# Supplementary note: a two-helix minibinder on a helicase-associated domain

An asparagine sits at the heart of this site, on a target helix. It is an unusual centre for an interface: a small polar side chain with hydrophobic, aromatic and charged neighbours, so a binder must both cover it and offer it hydrogen bonds. The target is a helicase-associated domain-containing protein from Prevotellaceae, and the binder is a 92-residue minibinder. Every structure and every statement about binding here comes from computation; nothing has been measured.

Target sequence: MTQDERWMTKYNEVVEFIESNHRNPSKHRIEEHDMLNWLKANRKRMNAGELKPERVELFNRLLAMCEQHKHINQWK

Starting binder sequence: SLRAELERIRDELIERVTDLIGILFFDLDTLDGGPDSPNVREVEEKKARLNRIKDILYNGPLSAETLREVRRMIDDVARGMRERAIRRAAAQ

Here is the predicted structure of the unmutated complex.
């Protein structure tokens, strides 16, 4: 398994989680922590200009999905 | 107040754990190999320990005793991370 394959595996896991559960991973559920921490690590790397360009495109789409679900939760 | 002090310490520990987990994700990005690779397993085990610590910080009791134990647990993982970094540098 290559580094890129590992990254894509986690990316797909997080996307599938959000689409299936209609919410972002929660800091209060231990089984969801790895996804949440992966998101934080990649955001930090992207903000530092250190995320591979092909990953930036995918990650920005994922962040937009996350933001959409945060906005929905704030209405409640 | 005592509670405000404990909350501040908890938030500092959460930030420290989060930073360490980020380092481990970067470490994974330097490795080739599947989930059974010894290098990958070592990093994944450390991430799992830090995730359990983070769960205690978010969902566990807010007390001086708990925060002291959590700090000890974080220090233990961080020491293992430094030892791993030394081993990898020596192997190059």
């Amino acid at each position: 398994m290559t580094q890129d394959e590992r990254w894509m595996t986690k990316y797909n896991e997080v996307v599938e989680f959000i689409e299936s559960n209609h919410r972002n991973p929660s800091k209060h559920r231990i089984e969801e922590h790895d996804m949440l921490n992966w998101l934080k690590a990649n955001r930090k790397r992207m903000n530092a200009g250190e995320l591979k360009p092909e990953r930036v495109e995918l990650f920005n789409r994922l962040l937009a999905m996350c933001e959409q679900h945060k906005h929905i939760n704030q209405w409640k | 107040s005592l509670r405000a002090e404990l909350e501040r310490i908890r938030d500092e520990l959460i930030e420290r754990v989060t930073d360490l987990i980020g380092i481990l994700f970067f470490d994974l990005d330097t490795l080739d190999g599947g989930p059974d690779s010894p290098n990958v397993r070592e990093v994944e085990e450390k991430k799992a320990r830090l995730n359990r610590i983070k769960d205690i910080l978010y969902n566990g009791p807010l007390s001086a005793e708990t925060l002291r134990e959590v700090r000890r647990m974080i220090d233990d993982v961080a020491r293992g991370m430094r030892e791993r970094a030394i081993r990898r540098a020596a192997a190059q």

The asparagine is target Asn37. In the starting model, binder helix 1 lays Ile21 and Phe25 against it, while helix 2 offers hydrogen bonds from Asn51 and Lys54. Further along helix 1, and in the loop after it, the binder meets target Arg6, Arg45 and Arg55. Each round makes two changes to the best design so far, and they are kept only if the new design is predicted to be better.

## Around Asn37: the facing helices

Round 1 makes two changes in helix 2, Asn51Arg and Asn59Tyr. The pair is predicted to be deleterious, and neither is kept. Asn51 had packed on target His33 and hydrogen-bonded to Asn37; Asn59 had hydrogen-bonded to the backbone of target His28. The new side chains have no reliable modelled position, so neither bond can be counted on, which may be the cost.

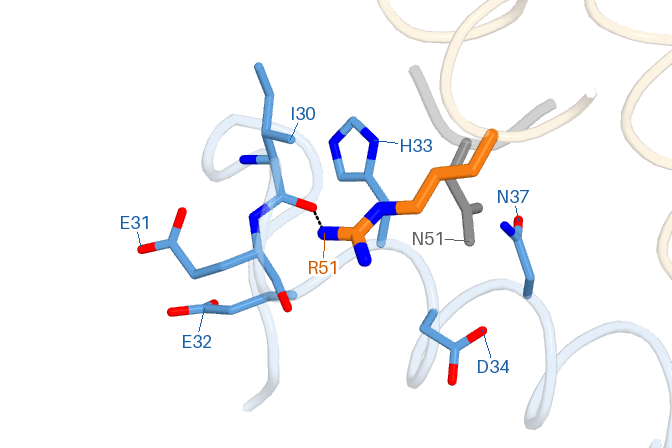
Binder change Asn51Arg, with the old side chain in gray, the new one in orange and target residues, including His33 and Asn37, in blue. Only one of the repeated predictions is pictured each time, with dashes for its possible hydrogen bonds; a bond that most other predictions lack is treated as absent in the text.

Round 2 combines Ile21Gln in helix 1 with Asp55Pro in helix 2. A predicted loss follows, and the best design so far stands. Gln21 still packs on Asn37 and adds a hydrogen bond to it, and Pro55 still touches target Ile30. Elsewhere, however, Phe25 loses target Ala41 and Asn51 loses its bond to Asn37. Proline fits poorly inside a helix, a likely contributor, though the pair cannot be split.

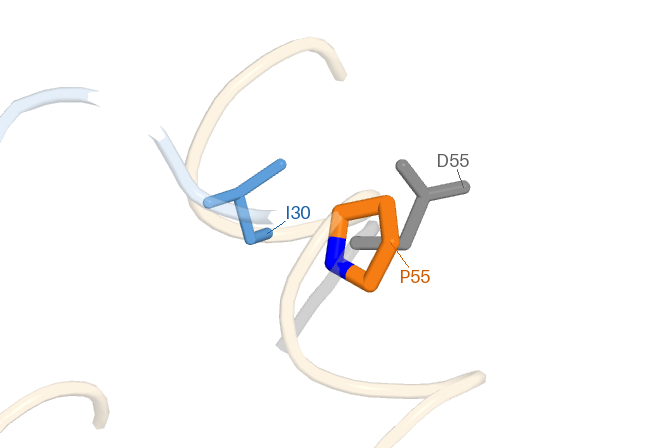
Binder change Asp55Pro near target Ile30, with the old binder laid onto the new pose.

Round 3 turns to helix 1 with Asp19Phe and Phe25Val. This version is expected to be a weaker binder and is dropped. Asp19 had formed a salt bridge with target Lys44, and Phe25 had covered Asn37, Trp38 and Ala41. The replacements cannot be placed with confidence. Phenylalanine has no charge to offer Lys44, which probably hurts; the smaller valine may add to the loss.

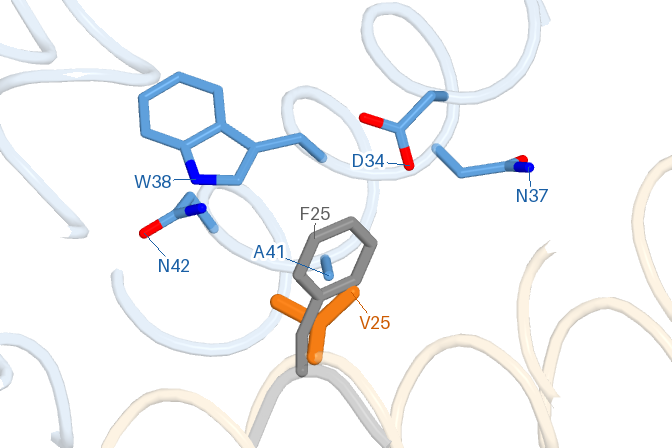
Binder change Phe25Val beside target Asn37, Trp38 and Ala41.

Round 4 tests Asp19Leu on helix 1 with Asn59Leu on helix 2. The pair is predicted to be strongly deleterious, and both residues revert. The old contacts were the salt bridge to Lys44 and the hydrogen bond to the backbone of His28. Leucine can make neither with its side chain, a simple explanation for the loss, although the new pose is too uncertain to show what replaces them.

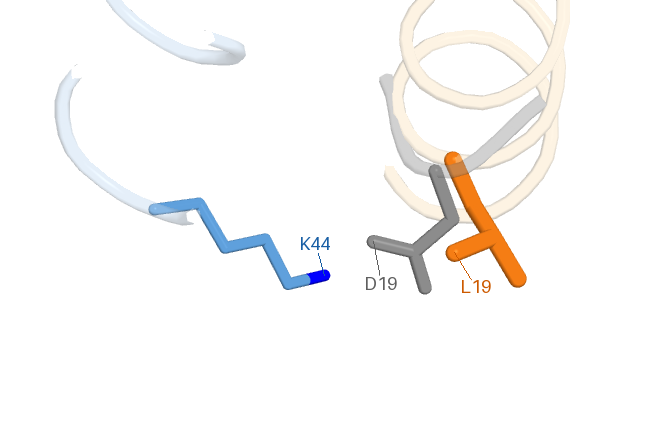
Binder change Asp19Leu opposite target Lys44.

## The Arg6 corner and the Arg45–Arg55 pair

Round 5 moves to the loop, with Leu31Tyr and Gly34Trp. A large predicted loss results, and the best design so far is unchanged. Leu31 had met target Arg6 through a backbone hydrogen bond, and Gly34 had only grazed target Met1. No dependable pose emerges for either new residue. Two bulky rings may simply be too large for this turn.

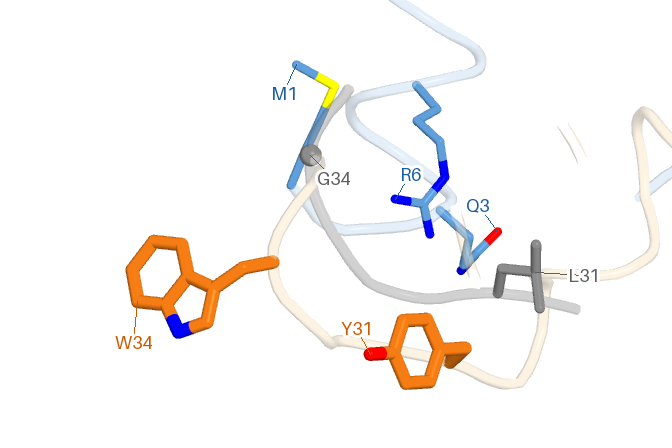
Binder changes Leu31Tyr and Gly34Trp near target Met1, Gln3 and Arg6.

Round 6 pairs Phe26Tyr with Asp29Ala, both on helix 1. It is expected to be a much weaker binder, so neither change is carried forward. Phe26 had packed on Arg45. Asp29 had done more, forming salt bridges with Arg45 and Arg55 and a backbone hydrogen bond to Gln3. The new contacts are unclear, but alanine certainly lacks the charge that faced the two arginines, a probable reason for the drop.

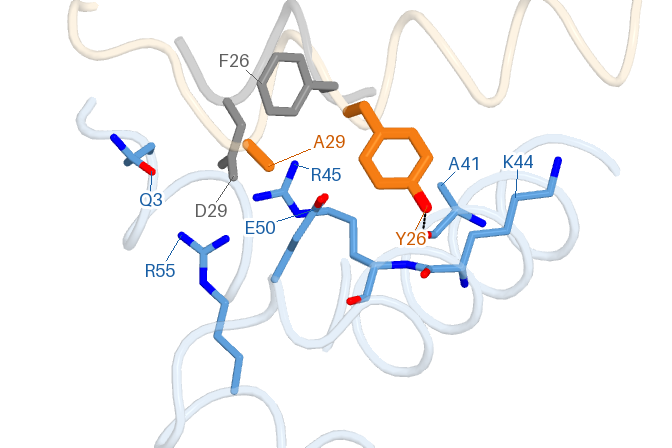
Binder changes Asp29Ala and Phe26Tyr near target Gln3, Arg45 and Arg55.

Round 7 puts tyrosine at two neighbouring helix 1 positions, Phe25Tyr and Phe26Tyr. The pair is predicted to be neutral, and the phenylalanines stay. Tyr25 keeps the packing on Asn37, Trp38 and Ala41 and adds hydrogen bonds to target Asp34; Tyr26 still packs on Arg45. Both rings are retained, which may be why little changes. The extra bonds bring no visible benefit.

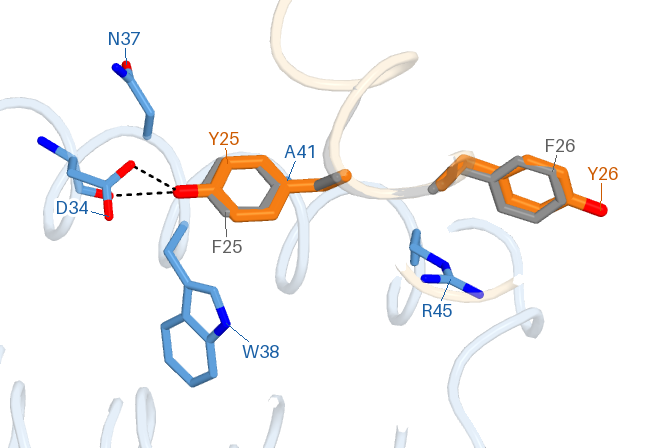
Binder changes Phe25Tyr and Phe26Tyr near target Asp34, Asn37, Trp38 and Arg45.

Round 8 joins Asp32Ala in the loop to Tyr58Asp in helix 2. The outcome is a large predicted loss, and both changes are discarded. Asp32 had made only slight contact with the target's first residues and Arg6, while Tyr58 had packed on target Lys27. The new side chains are not placed reliably. Aspartate has the opposite charge to Lys27 yet lacks tyrosine's broad ring, so lost packing is a plausible cause.

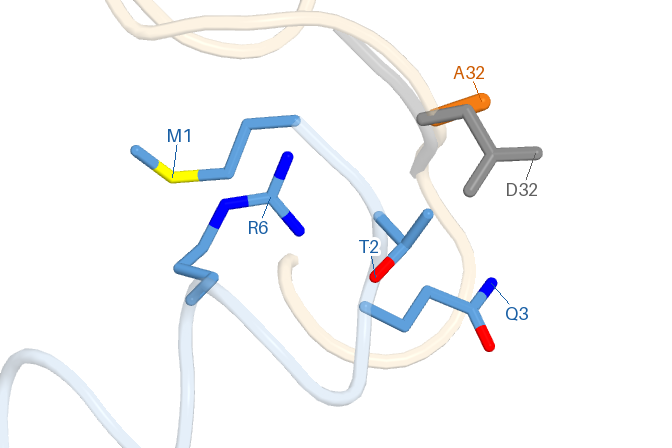
Binder change Asp32Ala near target Met1, Thr2, Gln3 and Arg6.

Round 9 returns to the loop with Leu31Arg and Gly33Ala. Strongly deleterious is the prediction, and the loop reverts. Leu31 and Gly33 had both reached Arg6 through backbone hydrogen bonds, and Gly33 had also paired backbone to backbone with Met1. That network is no longer modelled with confidence. Arg31 would bring a second positive charge towards Arg6, a likely source of repulsion.

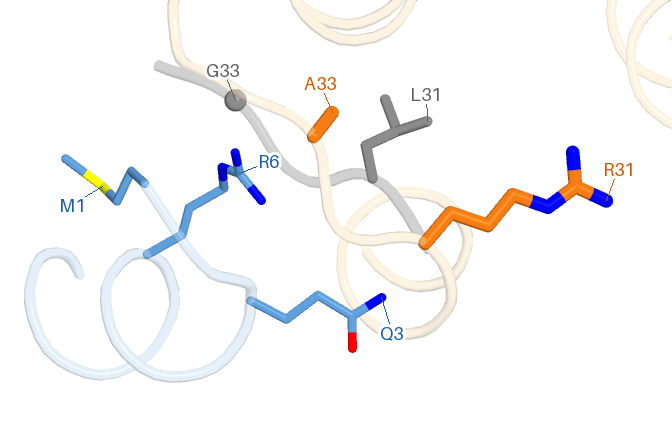
Binder changes Gly33Ala and Leu31Arg near target Met1, Gln3 and Arg6.

Round 10 alters the end of helix 1 with Leu28Gln and Asp29Glu. This pair too is expected to be a much weaker binder, and it is not kept. Leu28 had packed on Arg6 and given it a backbone hydrogen bond; Asp29 had held Arg45 and Arg55. The new pose is unreliable. Glutamate keeps the negative charge but is longer, so charge alone may not be enough here.

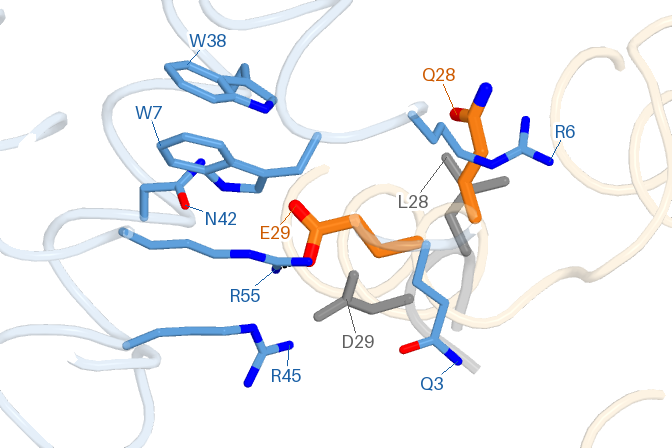
Binder changes Asp29Glu and Leu28Gln near target Gln3, Arg6, Arg45 and Arg55.

## Helix 2 from Lys40 to His28

Round 11 places glutamine at two helix 2 positions, Lys54Gln and Asn59Gln. A large predicted gain follows, and both changes are carried forward. Gln54 keeps the hydrogen bond to Asn37 that Lys54 had made, but no longer sets a positive charge close to target Lys40. Gln59 keeps the bond to the backbone of His28. Relief of the charge clash is a reasonable inference, though the two changes are never tested apart.

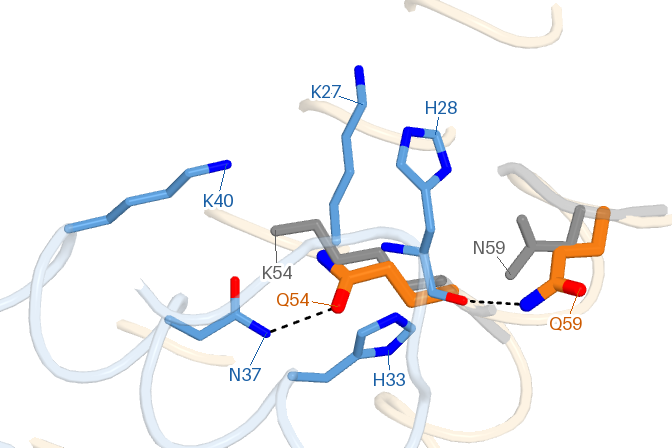
Binder changes Lys54Gln and Asn59Gln near target His28, Asn37 and Lys40.

Round 12 tries Phe25Tyr again, now with Tyr58Gln. The combination is predicted to be deleterious, and the new best design so far holds. Tyr25 repeats its earlier packing and its bonds to Asp34. Gln58 still packs on Lys27 but loses the contact with His33 that Tyr58 makes in the current best. Since Phe25Tyr was part of a neutral pair before, the lost ring at position 58 is the likelier problem.

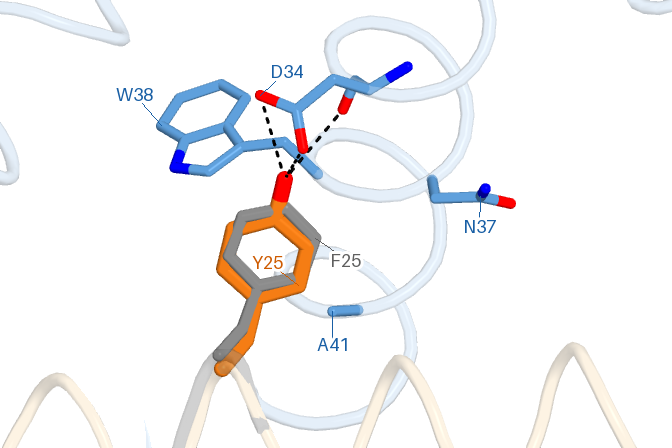
Binder change Phe25Tyr near target Asp34, Asn37, Trp38 and Ala41.

## Arg45, the loop and helix 2 once more

Round 13 combines Phe26Gln on helix 1 with Ser37Glu in the loop. It is expected to be a stronger binder, and both changes are kept. Gln26 packs on Arg45 as Phe26 did, and residue 37 has no steady target contact before or after. The contacts therefore do not explain the gain, nor show which change supplies it.

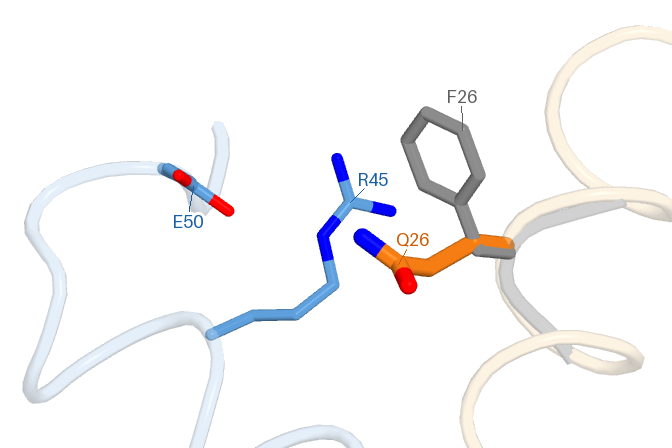
Binder change Phe26Gln near target Arg45 and Glu50.

Round 14 swaps in isoleucine twice, Leu31Ile in the loop and Arg52Ile in helix 2. The effect is predicted to be neutral, so the existing residues remain. Ile31 makes the same backbone hydrogen bond to Arg6, and position 52 only skims Ile30 either way. With similar size and greasiness at position 31, little change is unsurprising.

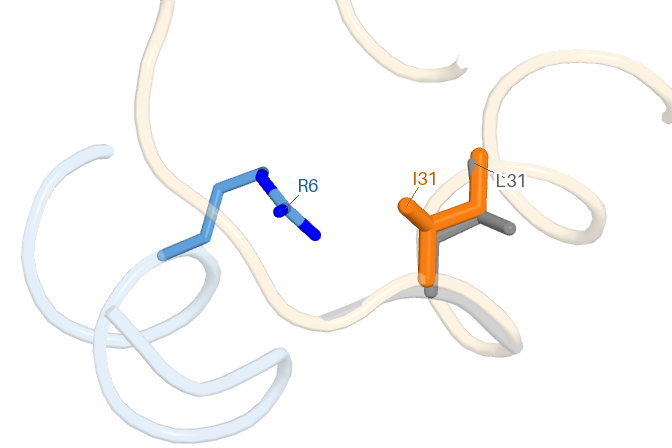
Binder change Leu31Ile near target Arg6.

Round 15 brings Leu28Ala on helix 1 together with Gln59Leu on helix 2. The prediction is a large loss, and both are rejected. Ala28 keeps the backbone hydrogen bond to Arg6 but not the packing. Leu59 packs on Ile30 and gives up the bond to the backbone of His28. Less side-chain cover and a lost polar contact probably both matter, in unknown proportion.

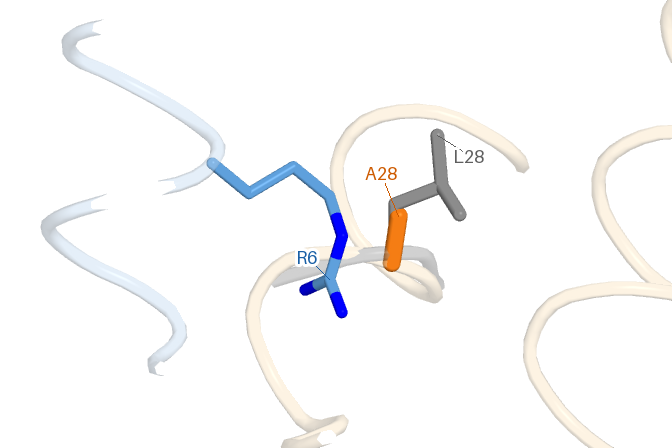
Binder change Leu28Ala near target Arg6.

Round 16 restores a phenylalanine with Gln26Phe and adds Asp55His in helix 2. This is predicted to be neutral, and the best design so far remains. Phe26 packs on Arg45 again, and His55 touches Ile30 and His33 just as Asp55 does. The unchanged contacts fit the result. They also leave open how much Gln26 contributed to the earlier gain.

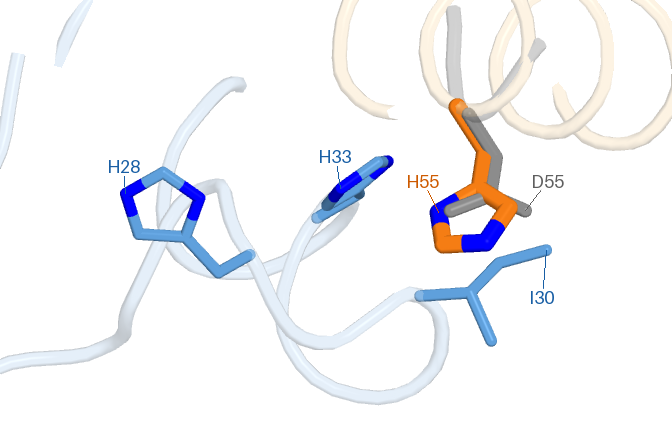
Binder change Asp55His near target His28, Ile30 and His33.

Round 17 pairs Val40Ile with Gln54Asp, both in helix 2. A large predicted loss is the verdict, and neither change is retained. Ile40 brushes Arg6 as lightly as Val40 did. Asp54 still bonds to Asn37 and gains packing on His33, but Phe25 loses Ala41 and Gly33 loses its backbone bond to Arg6. Those distant losses may contribute; the local contacts do not account for the drop.

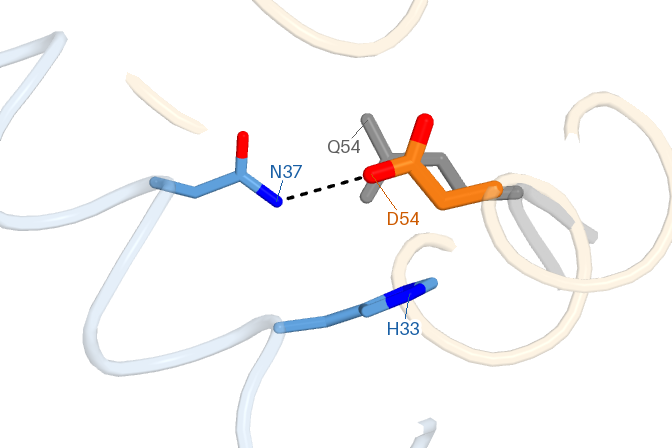
Binder change Gln54Asp near target His33 and Asn37.

## The resulting design

The overall best is the starting binder with Phe26Gln, Ser37Glu, Lys54Gln and Asn59Gln. It is predicted to be a far stronger binder than the start.

Final binder sequence: SLRAELERIRDELIERVTDLIGILFQDLDTLDGGPDEPNVREVEEKKARLNRIQDILYQGPLSAETLREVRRMIDDVARGMRERAIRRAAAQ

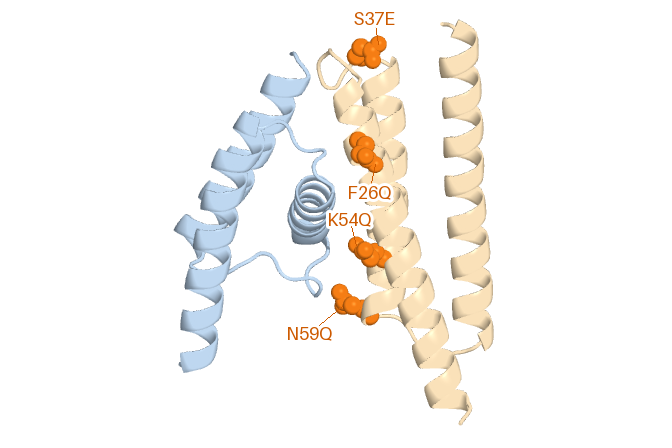
The whole final complex, with the target in pale blue, the binder in pale orange and the side chains that differ from the start as orange spheres.

## What this target wants from a binder

The predictions favor an aromatic residue at binder position 25, over Asn37, Trp38 and Ala41, and tyrosine at 58, over Lys27 and His33. Uncharged glutamine suits position 54, where it bonds to Asn37 without crowding Lys40; both lysine and aspartate appear in weaker designs. At 59, a side chain that can hydrogen-bond to the His28 backbone is favored, with glutamine in the best design and leucine in two much weaker ones.

Acids belong opposite the basic residues: Asp19 for Lys44, and Asp29 for Arg45 and Arg55, where neither alanine nor the longer glutamate appears to serve. Leucine at 28 should stay to cover Arg6. The loop is best left compact, with leucine or isoleucine at 31 and glycines at 33 and 34. Position 26 looks tolerant, and position 55 accepts aspartate or histidine, while proline there is best avoided.

Because the changes came in pairs, these are leanings rather than rules, and each still awaits a test at the bench.